Scientist: The target is a bacterial PqqD family protein: MAILPMPQTALVLVADVSVIFRSDANGGGVLYHPGSDRAYSVNQLGASIWMLLRKEISSGEIISQMQASLSPDNPPSLREDVEAFLASLVENELAHASE

The starting binder is an antibody Fv: VH: QVQLVQSGAEVKKPGSSVKVSCKASGGTFSRSVIGWVRQAPGQGLEWVGSVRVLRDYTNYARKFQGRVTITADKSSNIAYMELTSLRFEDTAVYYCARREKSDDDGRQLRPDTFMDVWGQGTTVTVSS VL: QSALTQPPSASGSPGQSVTISCTGTYNDGEYLHYVSWYQQHAGKVPKLMIFEVNKRPSGVPDRFSGSKSGNTASLTVSGLQAEDEADYYCSSSRALYLIMVFGGGTKLTVL

Here is the predicted structure of the unmutated complex.
């Protein structure tokens, strides 16, 4: 019986220092990367995760804090959605990951 | 549109190494994840490993850890997969693949969780 | 040996619906993440049919649909046509960590 690969809980992330966040009236906002001249919309969950990235934090700790914040109404897909969002930040140079 | 063109077929002896190239044309290579997937004759698809090009972050399937190295050269838009200590069971078609991206793709943050652009495949035959 | 289990074969007659399952194995409540489905005709490269569980790329007919319940994803092909005869692979990925796995594949036969 094959086992799915386990996630690396030691992956540490931090927001790129140059990225500018501007919140909107709906709890989300816009991330702007001046080096690439690109802007990205984020929803309320994305904005909350972004605030955690102001200092180095592990992907596991981000998930734990989001779970605590949304408890007891955690969506069943929360871990999946947080990880996907973090990956997209790294792919667009909005955040940096290290081991 | 993005195309992936791979290097030609290789015949190798057991114990040797092979390095397959995958040249991307079009699209935004530096913001890409390039995946490598193999298929032995009559068998299914098997993920070998991937590279996130921007900072050369890699991960490999456990069975290949220690024998595979995946790299990317942003200046030439070429990704590479090198597999060492070749065995007969490494005989397969090796594909590179990625998600197609456009310059407008950055407005909506979407992770690379699927591959819709595939190279033509590179046949590697390990025989003595 | 695959972390995702698919039936080795499935079949149906033209016009019928066929569902192919994809079940993951894990030990701490981890689930199938961002399931995709790929079609592969003999001798051809794989083609993406479904991504993010239930989304279709442009050009894929709406008779291909996907769903997920718990740790099982499903591909349903309705209105089965002869050209649907191919191998079908599910995949699951953890994009943050660049982890990807494929199912063992299902050979779909149109009777």
């Amino acid at each position: 019986m094959a086992i799915l690969p386990m996630p690396q809980t030691a992956l540490v992330l931090v927001a790129d220092v140059s990225v500018i966040f501007r919140s909107d009236a709906n709890g989300g906002g816009v991330l702007y990367h001046p080096g690439s001249d690109r802007a990205y919309s984020v929803n309320q969950l994305g904005a909350s995760i972004w605030m955690l990235l102001r200092k180095e934090i592990s992907s596991g700790e981000i998930i734990s804090q989001m779970q605590a914040s949304l408890s007891p109404d955690n969506p069943p897909s929360l871990r999946e959605d947080v990880e996907a969002f973090l990956a997209s930040l790294v792919e667009n140079e909005l955040a940096h990951a290290s081991e | 549109q993005v195309q992936l063109v791979q290097s030609g077929a290789e015949v190798k002896k057991p114990g040797s190494s092979v390095k397959v190239s995958c040249k991307a044309s079009g699209g935004t290579f530096s913001r890409s994840v390039i995946g490598w997937v193999r298929q032995a004759p009559g068998q299914g698809l098997e993920w070998v490993g991937s590279v996130r090009v921007l900072r050369d972050y890699t991960n490999y399937a456990r069975k290949f850890q220690g024998r595979v190295t995946i790299t990317a050269d942003k200046s030439s838009n070429i990704a590479y997969m090198e597999l060492t200590s070749l065995r007969f069971e490494d005989t397969a078609v090796y594909y590179c693949a990625r998600r197609e991206k456009s310059d407008d793709d950055g407005r909506q943050l979407r992770p690379d969780t699927f591959m819709d652009v595939w190279g033509q495949g590179t046949t590697v035959t390990v025989s003595s | 040996q695959s972390a995702l289990t698919q039936p080795p074969s499935a079949s149906g007659s033209p016009g019928q619906s066929v569902t192919i399952s994809c079940t993951g194995t894990y030990n701490d409540g981890e689930y199938l993440h961002y399931v995709s489905w790929y079609q592969q005709h003999a001798g051809k490269v794989p083609k993406l049919m479904i991504f993010e569980v239930n989304k279709r790329p442009s050009g894929v007919p709406d008779r291909f649909s996907g769903s997920k319940s718990g740790n099982t994803a499903s591909l349903t092909v309705s209105g089965l046509q002869a050209e649907d005869e191919a191998d079908y692979y599910c995949s699951s990925s953890r994009a943050l960590y660049l982890i990807m796995v494929f199912g063992g594949g299902t050979k779909l036969t149109v009777l």

Where does it sit?

Colleague: Along the target helix from E80 to N92, reaching L11 and Y40 on nearby strands. H: and L: mark heavy- and light-chain residues, numbered sequentially along each chain; target residues have no prefix. All structures and effects on binding here are computed judgments, not measurements.

Scientist: H:R52 rests on V90 and forms a salt bridge with E91, while H:G106 skims R38, A39, Y40 and N92. What does H:R52P with H:G106R do to binding?

Colleague: It greatly weakens predicted binding. The mutant has no reliable placement. Proline may distort CDR-H2, or arginine may crowd the space glycine leaves.

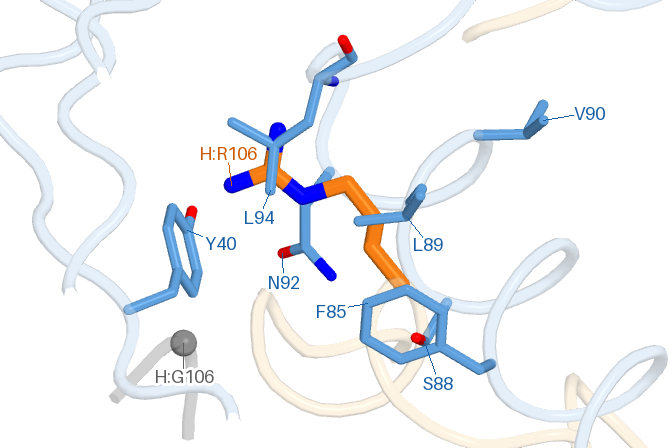
H:G106R overlaid on the parent pose, with the old residue gray, the new orange, and target residues including Y40 and N92 blue. Dashes in these pictures mark polar contacts in a single prediction; the description keeps to bonds found in a majority of the models.

Scientist: L:L96 nestles against L11, E83, L86 and A87. After L:L96I with H:R52K, does the binder attach better?

Colleague: No, it is predicted to attach far less well. The binder shifts, and isoleucine keeps the same partners, but lysine only grazes E91. Losing arginine's reach may contribute.

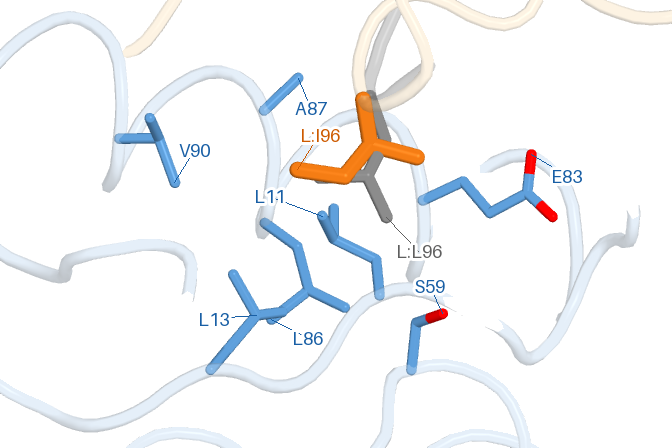
L:L96I beside L11, E83, L86 and A87.

Scientist: H:R31 hydrogen-bonds to N92 near the like-charged R38, and L:A95 brushes A87. True or false: H:R31K with L:A95L boosts affinity.

Colleague: False; predicted affinity falls sharply. The new contacts are uncertain. Lysine might lose the hydrogen bond, or leucine might crowd the helix.

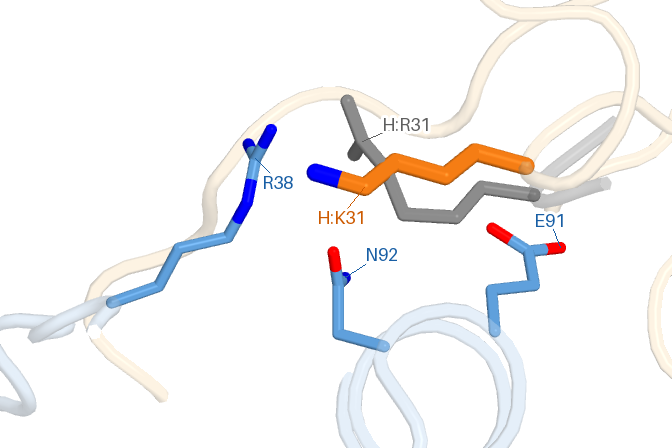
H:R31K on the parent pose, near R38 and N92.

Scientist: L:R94 pairs with E83 near R79. L:Y97 touches Q8, L11 and E83 and hydrogen-bonds to S59. What do L:R94S and L:Y97G do?

Colleague: They weaken modelled binding severely. No dependable arrangement emerges, plausibly because CDR-L3 loses both a charge and a ring.

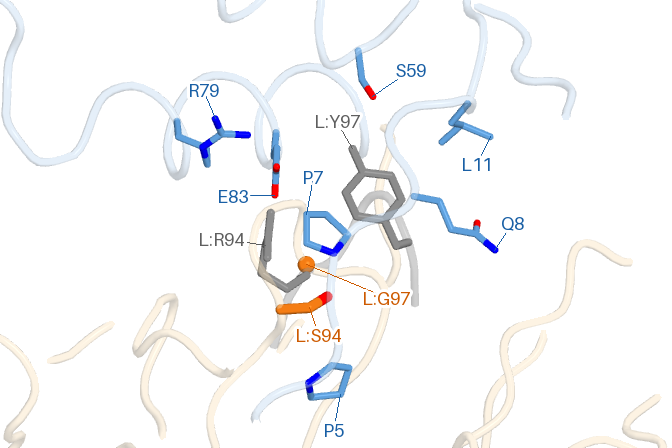
L:R94S and L:Y97G on the parent pose, near L11, S59 and E83.

Scientist: H:L109 sits among Y40, F85, S88, N92 and L94, and L:Y26 leans on L4. Is attachment better after H:L109R with L:Y26F?

Colleague: No, it is predicted to be much worse. The geometry is unresolved, but I suspect the cost of putting a charge into a largely hydrophobic pocket.

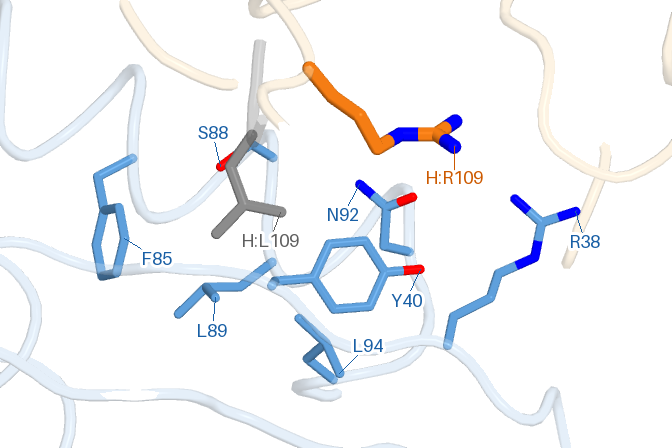
H:L109R on the parent pose, near Y40, F85 and L94.

Scientist: H:Y57 just reaches E99. True or false: H:Y57F with L:R94P, which replaces E83's partner, raises affinity.

Colleague: False; computed affinity drops steeply. There is no trustworthy pose. Proline cannot form the salt bridge and may bend the loop, though either swap could contribute.

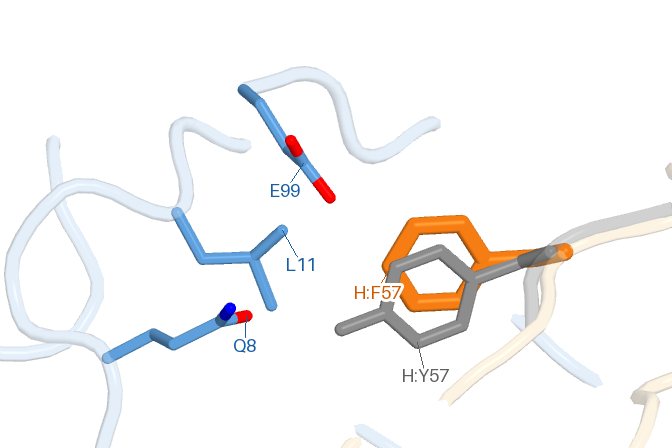
H:Y57F on the parent pose, near Q8, L11 and E99.

Scientist: H:V33 lightly touches E91. What does H:V33A do alongside H:Y57R?

Colleague: Predicted binding becomes much weaker. Arginine might seem suited to the acidic E99, but the mutant has no settled contacts to explain the result.

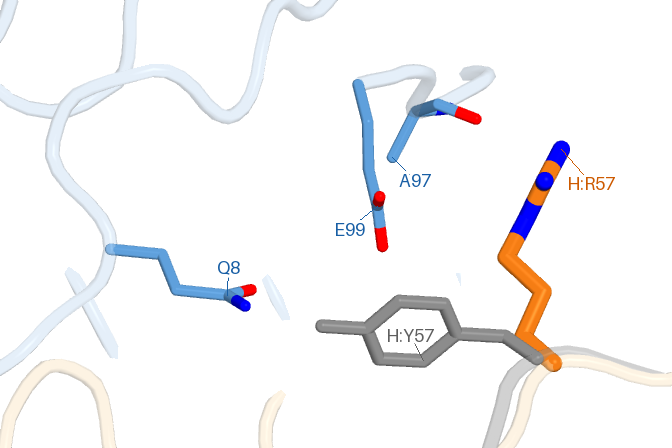
H:Y57R on the parent pose, near A97 and E99.

Scientist: L:E30 has no lasting target contact. With L:E30L, and L:R94K at the E83 salt bridge, does the binder attach better?

Colleague: Yes, it is predicted to, and this becomes the parent sequence. L:L30 still has no steady partner, while lysine keeps the bridge without the close approach to R79, perhaps easing repulsion. H:N59 gains contacts with P7 and Q8, though L:K68 loses its bridge to E80. Neither swap can be credited alone.

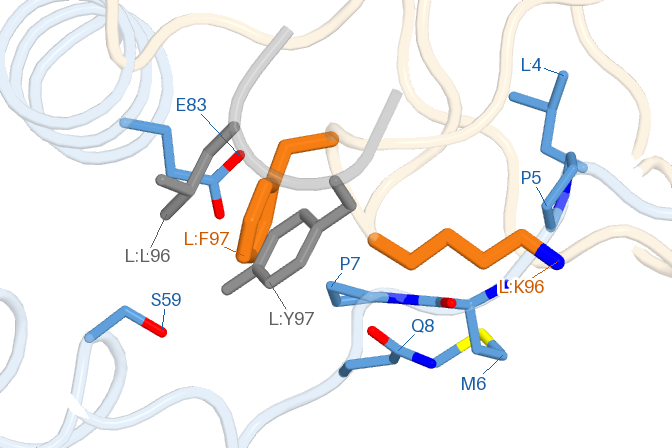
L:R94K and L:E30L, with R79 and E83.

Scientist: H:Y57 now lies against L11, and H:G106's backbone hydrogen-bonds to Y40.

Colleague: Before those, a separate mutant belongs just ahead of L:E30L with L:R94K, while the starting binder is still the parent sequence.

Scientist: That one changes the two CDR-L3 residues touching L11 and E83. True or false: L:L96K with L:Y97F boosts affinity over the start.

Colleague: False; predicted affinity plunges, with no clear placement. Lysine may bury a charge among hydrophobic residues, and phenylalanine lacks the hydroxyl for S59.

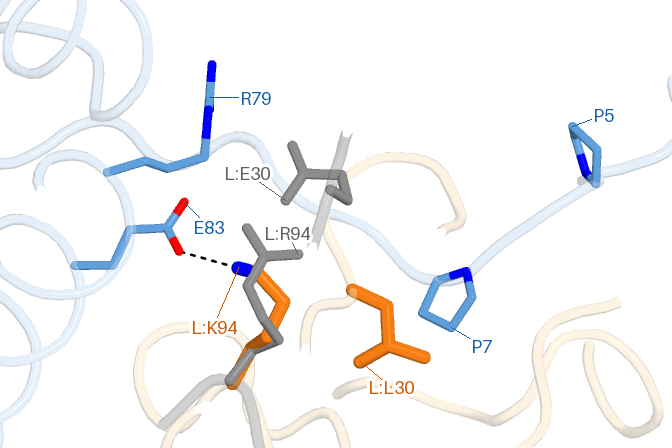
L:R94K and L:E30L, with P5, P7, R79 and E83.

Scientist: Back on the parent sequence carrying L:E30L and L:R94K, what do H:Y57H and H:G106E do?

Colleague: They greatly weaken computed binding. The new contacts cannot be trusted. Glutamate may disturb a turn that needs glycine, or histidine may suit L11 poorly.

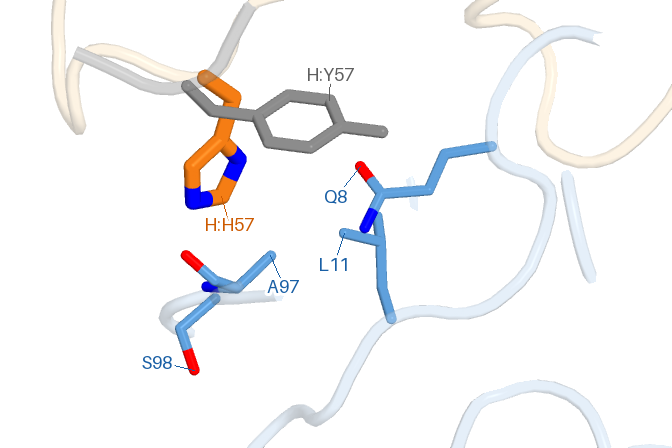
H:Y57H on the parent pose, near L11 and A97.

Scientist: L:D28 has no steady partner, while L:Y97 now hydrogen-bonds to S59, E83 and the T9 backbone. Is attachment better after L:D28F with L:Y97H?

Colleague: No, it is expected to be far worse. The placement is uncertain; histidine is probably too short to reproduce tyrosine's bonds.

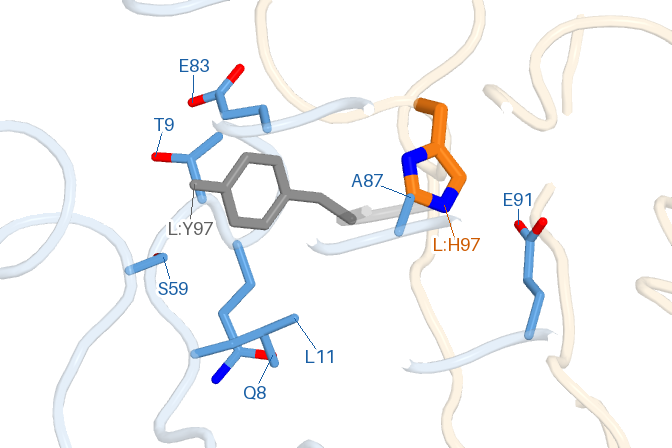
L:Y97H on the parent pose, near T9, S59 and E83.

Scientist: L:Y31 grazes E80. True or false: L:Y31R, with L:L96I at the L11 and L86 patch, raises affinity.

Colleague: False; predicted affinity falls a long way. Arginine settles against E80, isoleucine keeps its neighbours, and L:H33 gains a bond to D81, but L:Y97 loses its bond to E83. Both mutants containing L:L96I fare badly, so its branching may fit poorly.

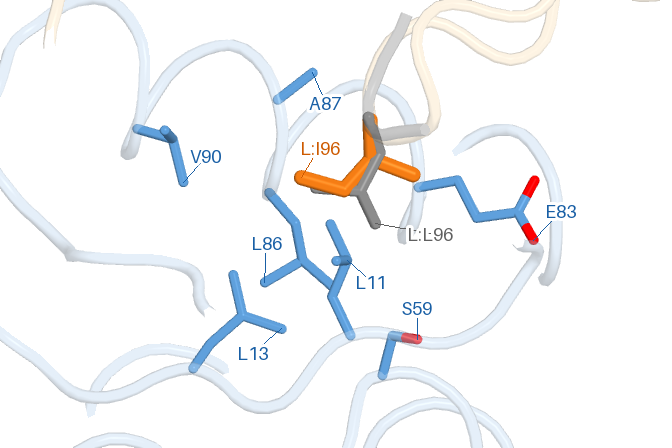
L:L96I among L11, E83, L86 and A87.

Scientist: H:N59 touches P7 and Q8 and hydrogen-bonds to the Q8 backbone. What does H:N59D with L:Y31I do?

Colleague: It weakens modelled binding sharply. Isoleucine still only brushes E80, but aspartate loses hold of the target. L:Y97 leaves T9 and A10, despite some new contacts elsewhere. Aspartate lacks asparagine's hydrogen-bond donor, which may loosen the grip on this loop.

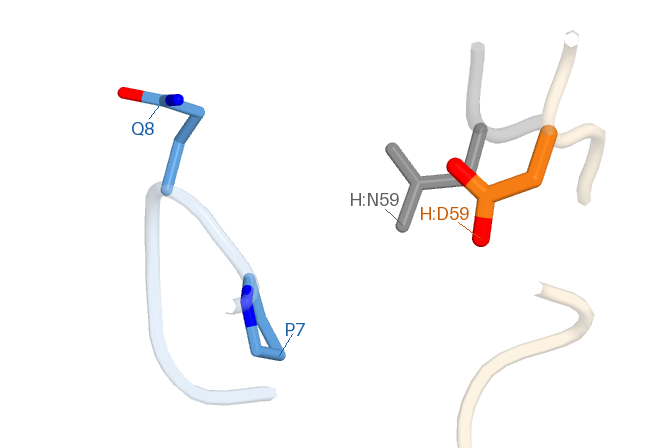
H:N59D beside P7 and Q8.

Scientist: H:R107 skims A39 and Y40. H:D112 bonds to E91 through its backbone, putting two acids together. Does the binder attach better with H:R107G and H:D112S?

Colleague: Yes, predicted attachment improves, and both swaps join the parent sequence. Glycine makes a backbone-to-backbone hydrogen bond with S41. Serine keeps the backbone bond to E91 and adds another through its side chain, while H:K101 gains one to N92. Less repulsion and a more flexible loop may both help.

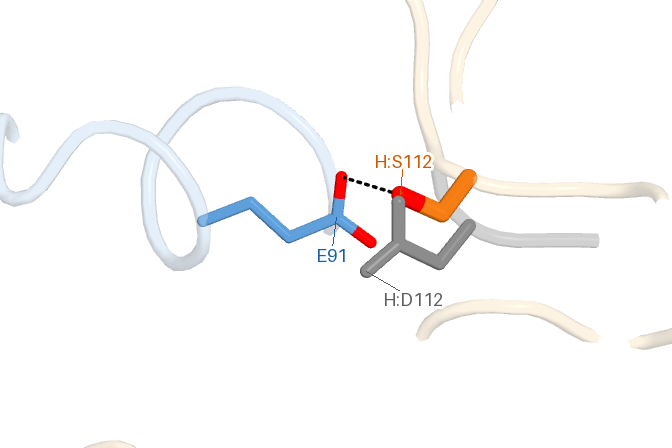
H:D112S beside E91.

Scientist: H:R55 leans on and hydrogen-bonds to the target's H96, and H:Y57 touches L11 and E99. True or false: H:R55S with H:Y57L boosts affinity.

Colleague: True, computed affinity rises, making this the parent sequence. Serine only grazes A97, and leucine keeps tyrosine's partners. H:Q65 meets L4 as H:R62 leaves M6. Leucine may fit L11 better, but the contacts do not clearly explain the gain.

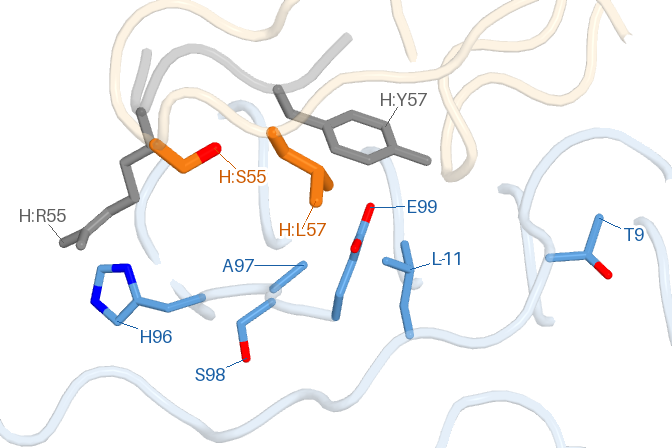
H:R55S and H:Y57L near the target's L11, H96, A97 and E99.

Scientist: H:R99 brushes E91, and L:Y31 now rests on E80. What do H:R99P and L:Y31M do?

Colleague: They weaken predicted binding greatly. The binder shifts, proline has no steady contact, methionine scarcely reaches E80, and H:K101 loses its bond to N92. Proline may reshape the base of CDR-H3.

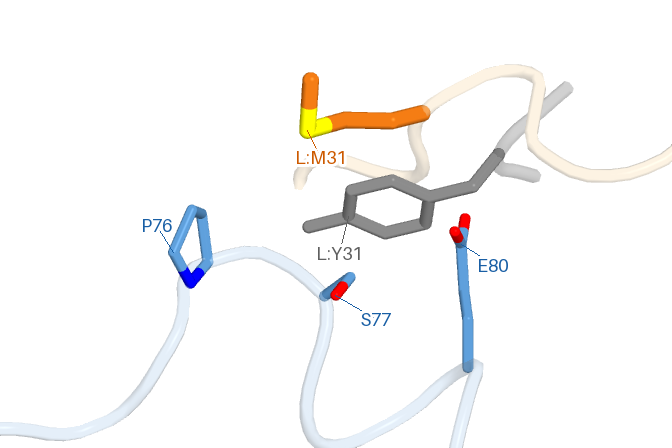
L:Y31M near P76, S77 and E80.

Scientist: Which design is best overall?

Colleague: The one carrying L:E30L, L:R94K, H:R107G, H:D112S, H:R55S and H:Y57L. It has a confidently modelled interface and is predicted to bind far better than the start: VH: QVQLVQSGAEVKKPGSSVKVSCKASGGTFSRSVIGWVRQAPGQGLEWVGSVRVLSDLTNYARKFQGRVTITADKSSNIAYMELTSLRFEDTAVYYCARREKSDDDGGQLRPSTFMDVWGQGTTVTVSS VL: QSALTQPPSASGSPGQSVTISCTGTYNDGLYLHYVSWYQQHAGKVPKLMIFEVNKRPSGVPDRFSGSKSGNTASLTVSGLQAEDEADYYCSSSKALYLIMVFGGGTKLTVL

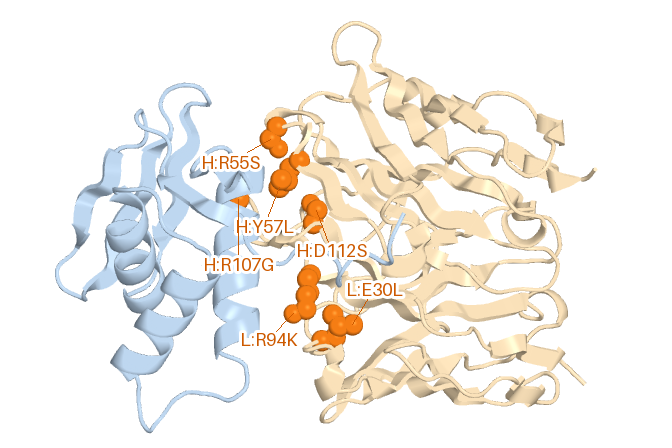
The final complex, with the target pale blue, the binder pale orange and changed side chains as orange spheres.

Scientist: What does this target want from a binder?

Colleague: The predictions favor leucine at H:109 against Y40, F85 and L94, and at L:96 and H:57 against L11. Around these they favor hydrogen-bonding side chains: tyrosine at L:97 for S59 and E83, asparagine at H:59 near Q8, and serine at H:112 for E91. They also favor lysine at L:94 opposite E83, arginine at H:52 on V90, and glycines at H:106 and H:107.

Because the swaps come in pairs, each preference is an inference. The likely things to avoid are charges in the hydrophobic patches, an acid beside E91, shorter replacements for L:Y97, and new prolines in the binding loops.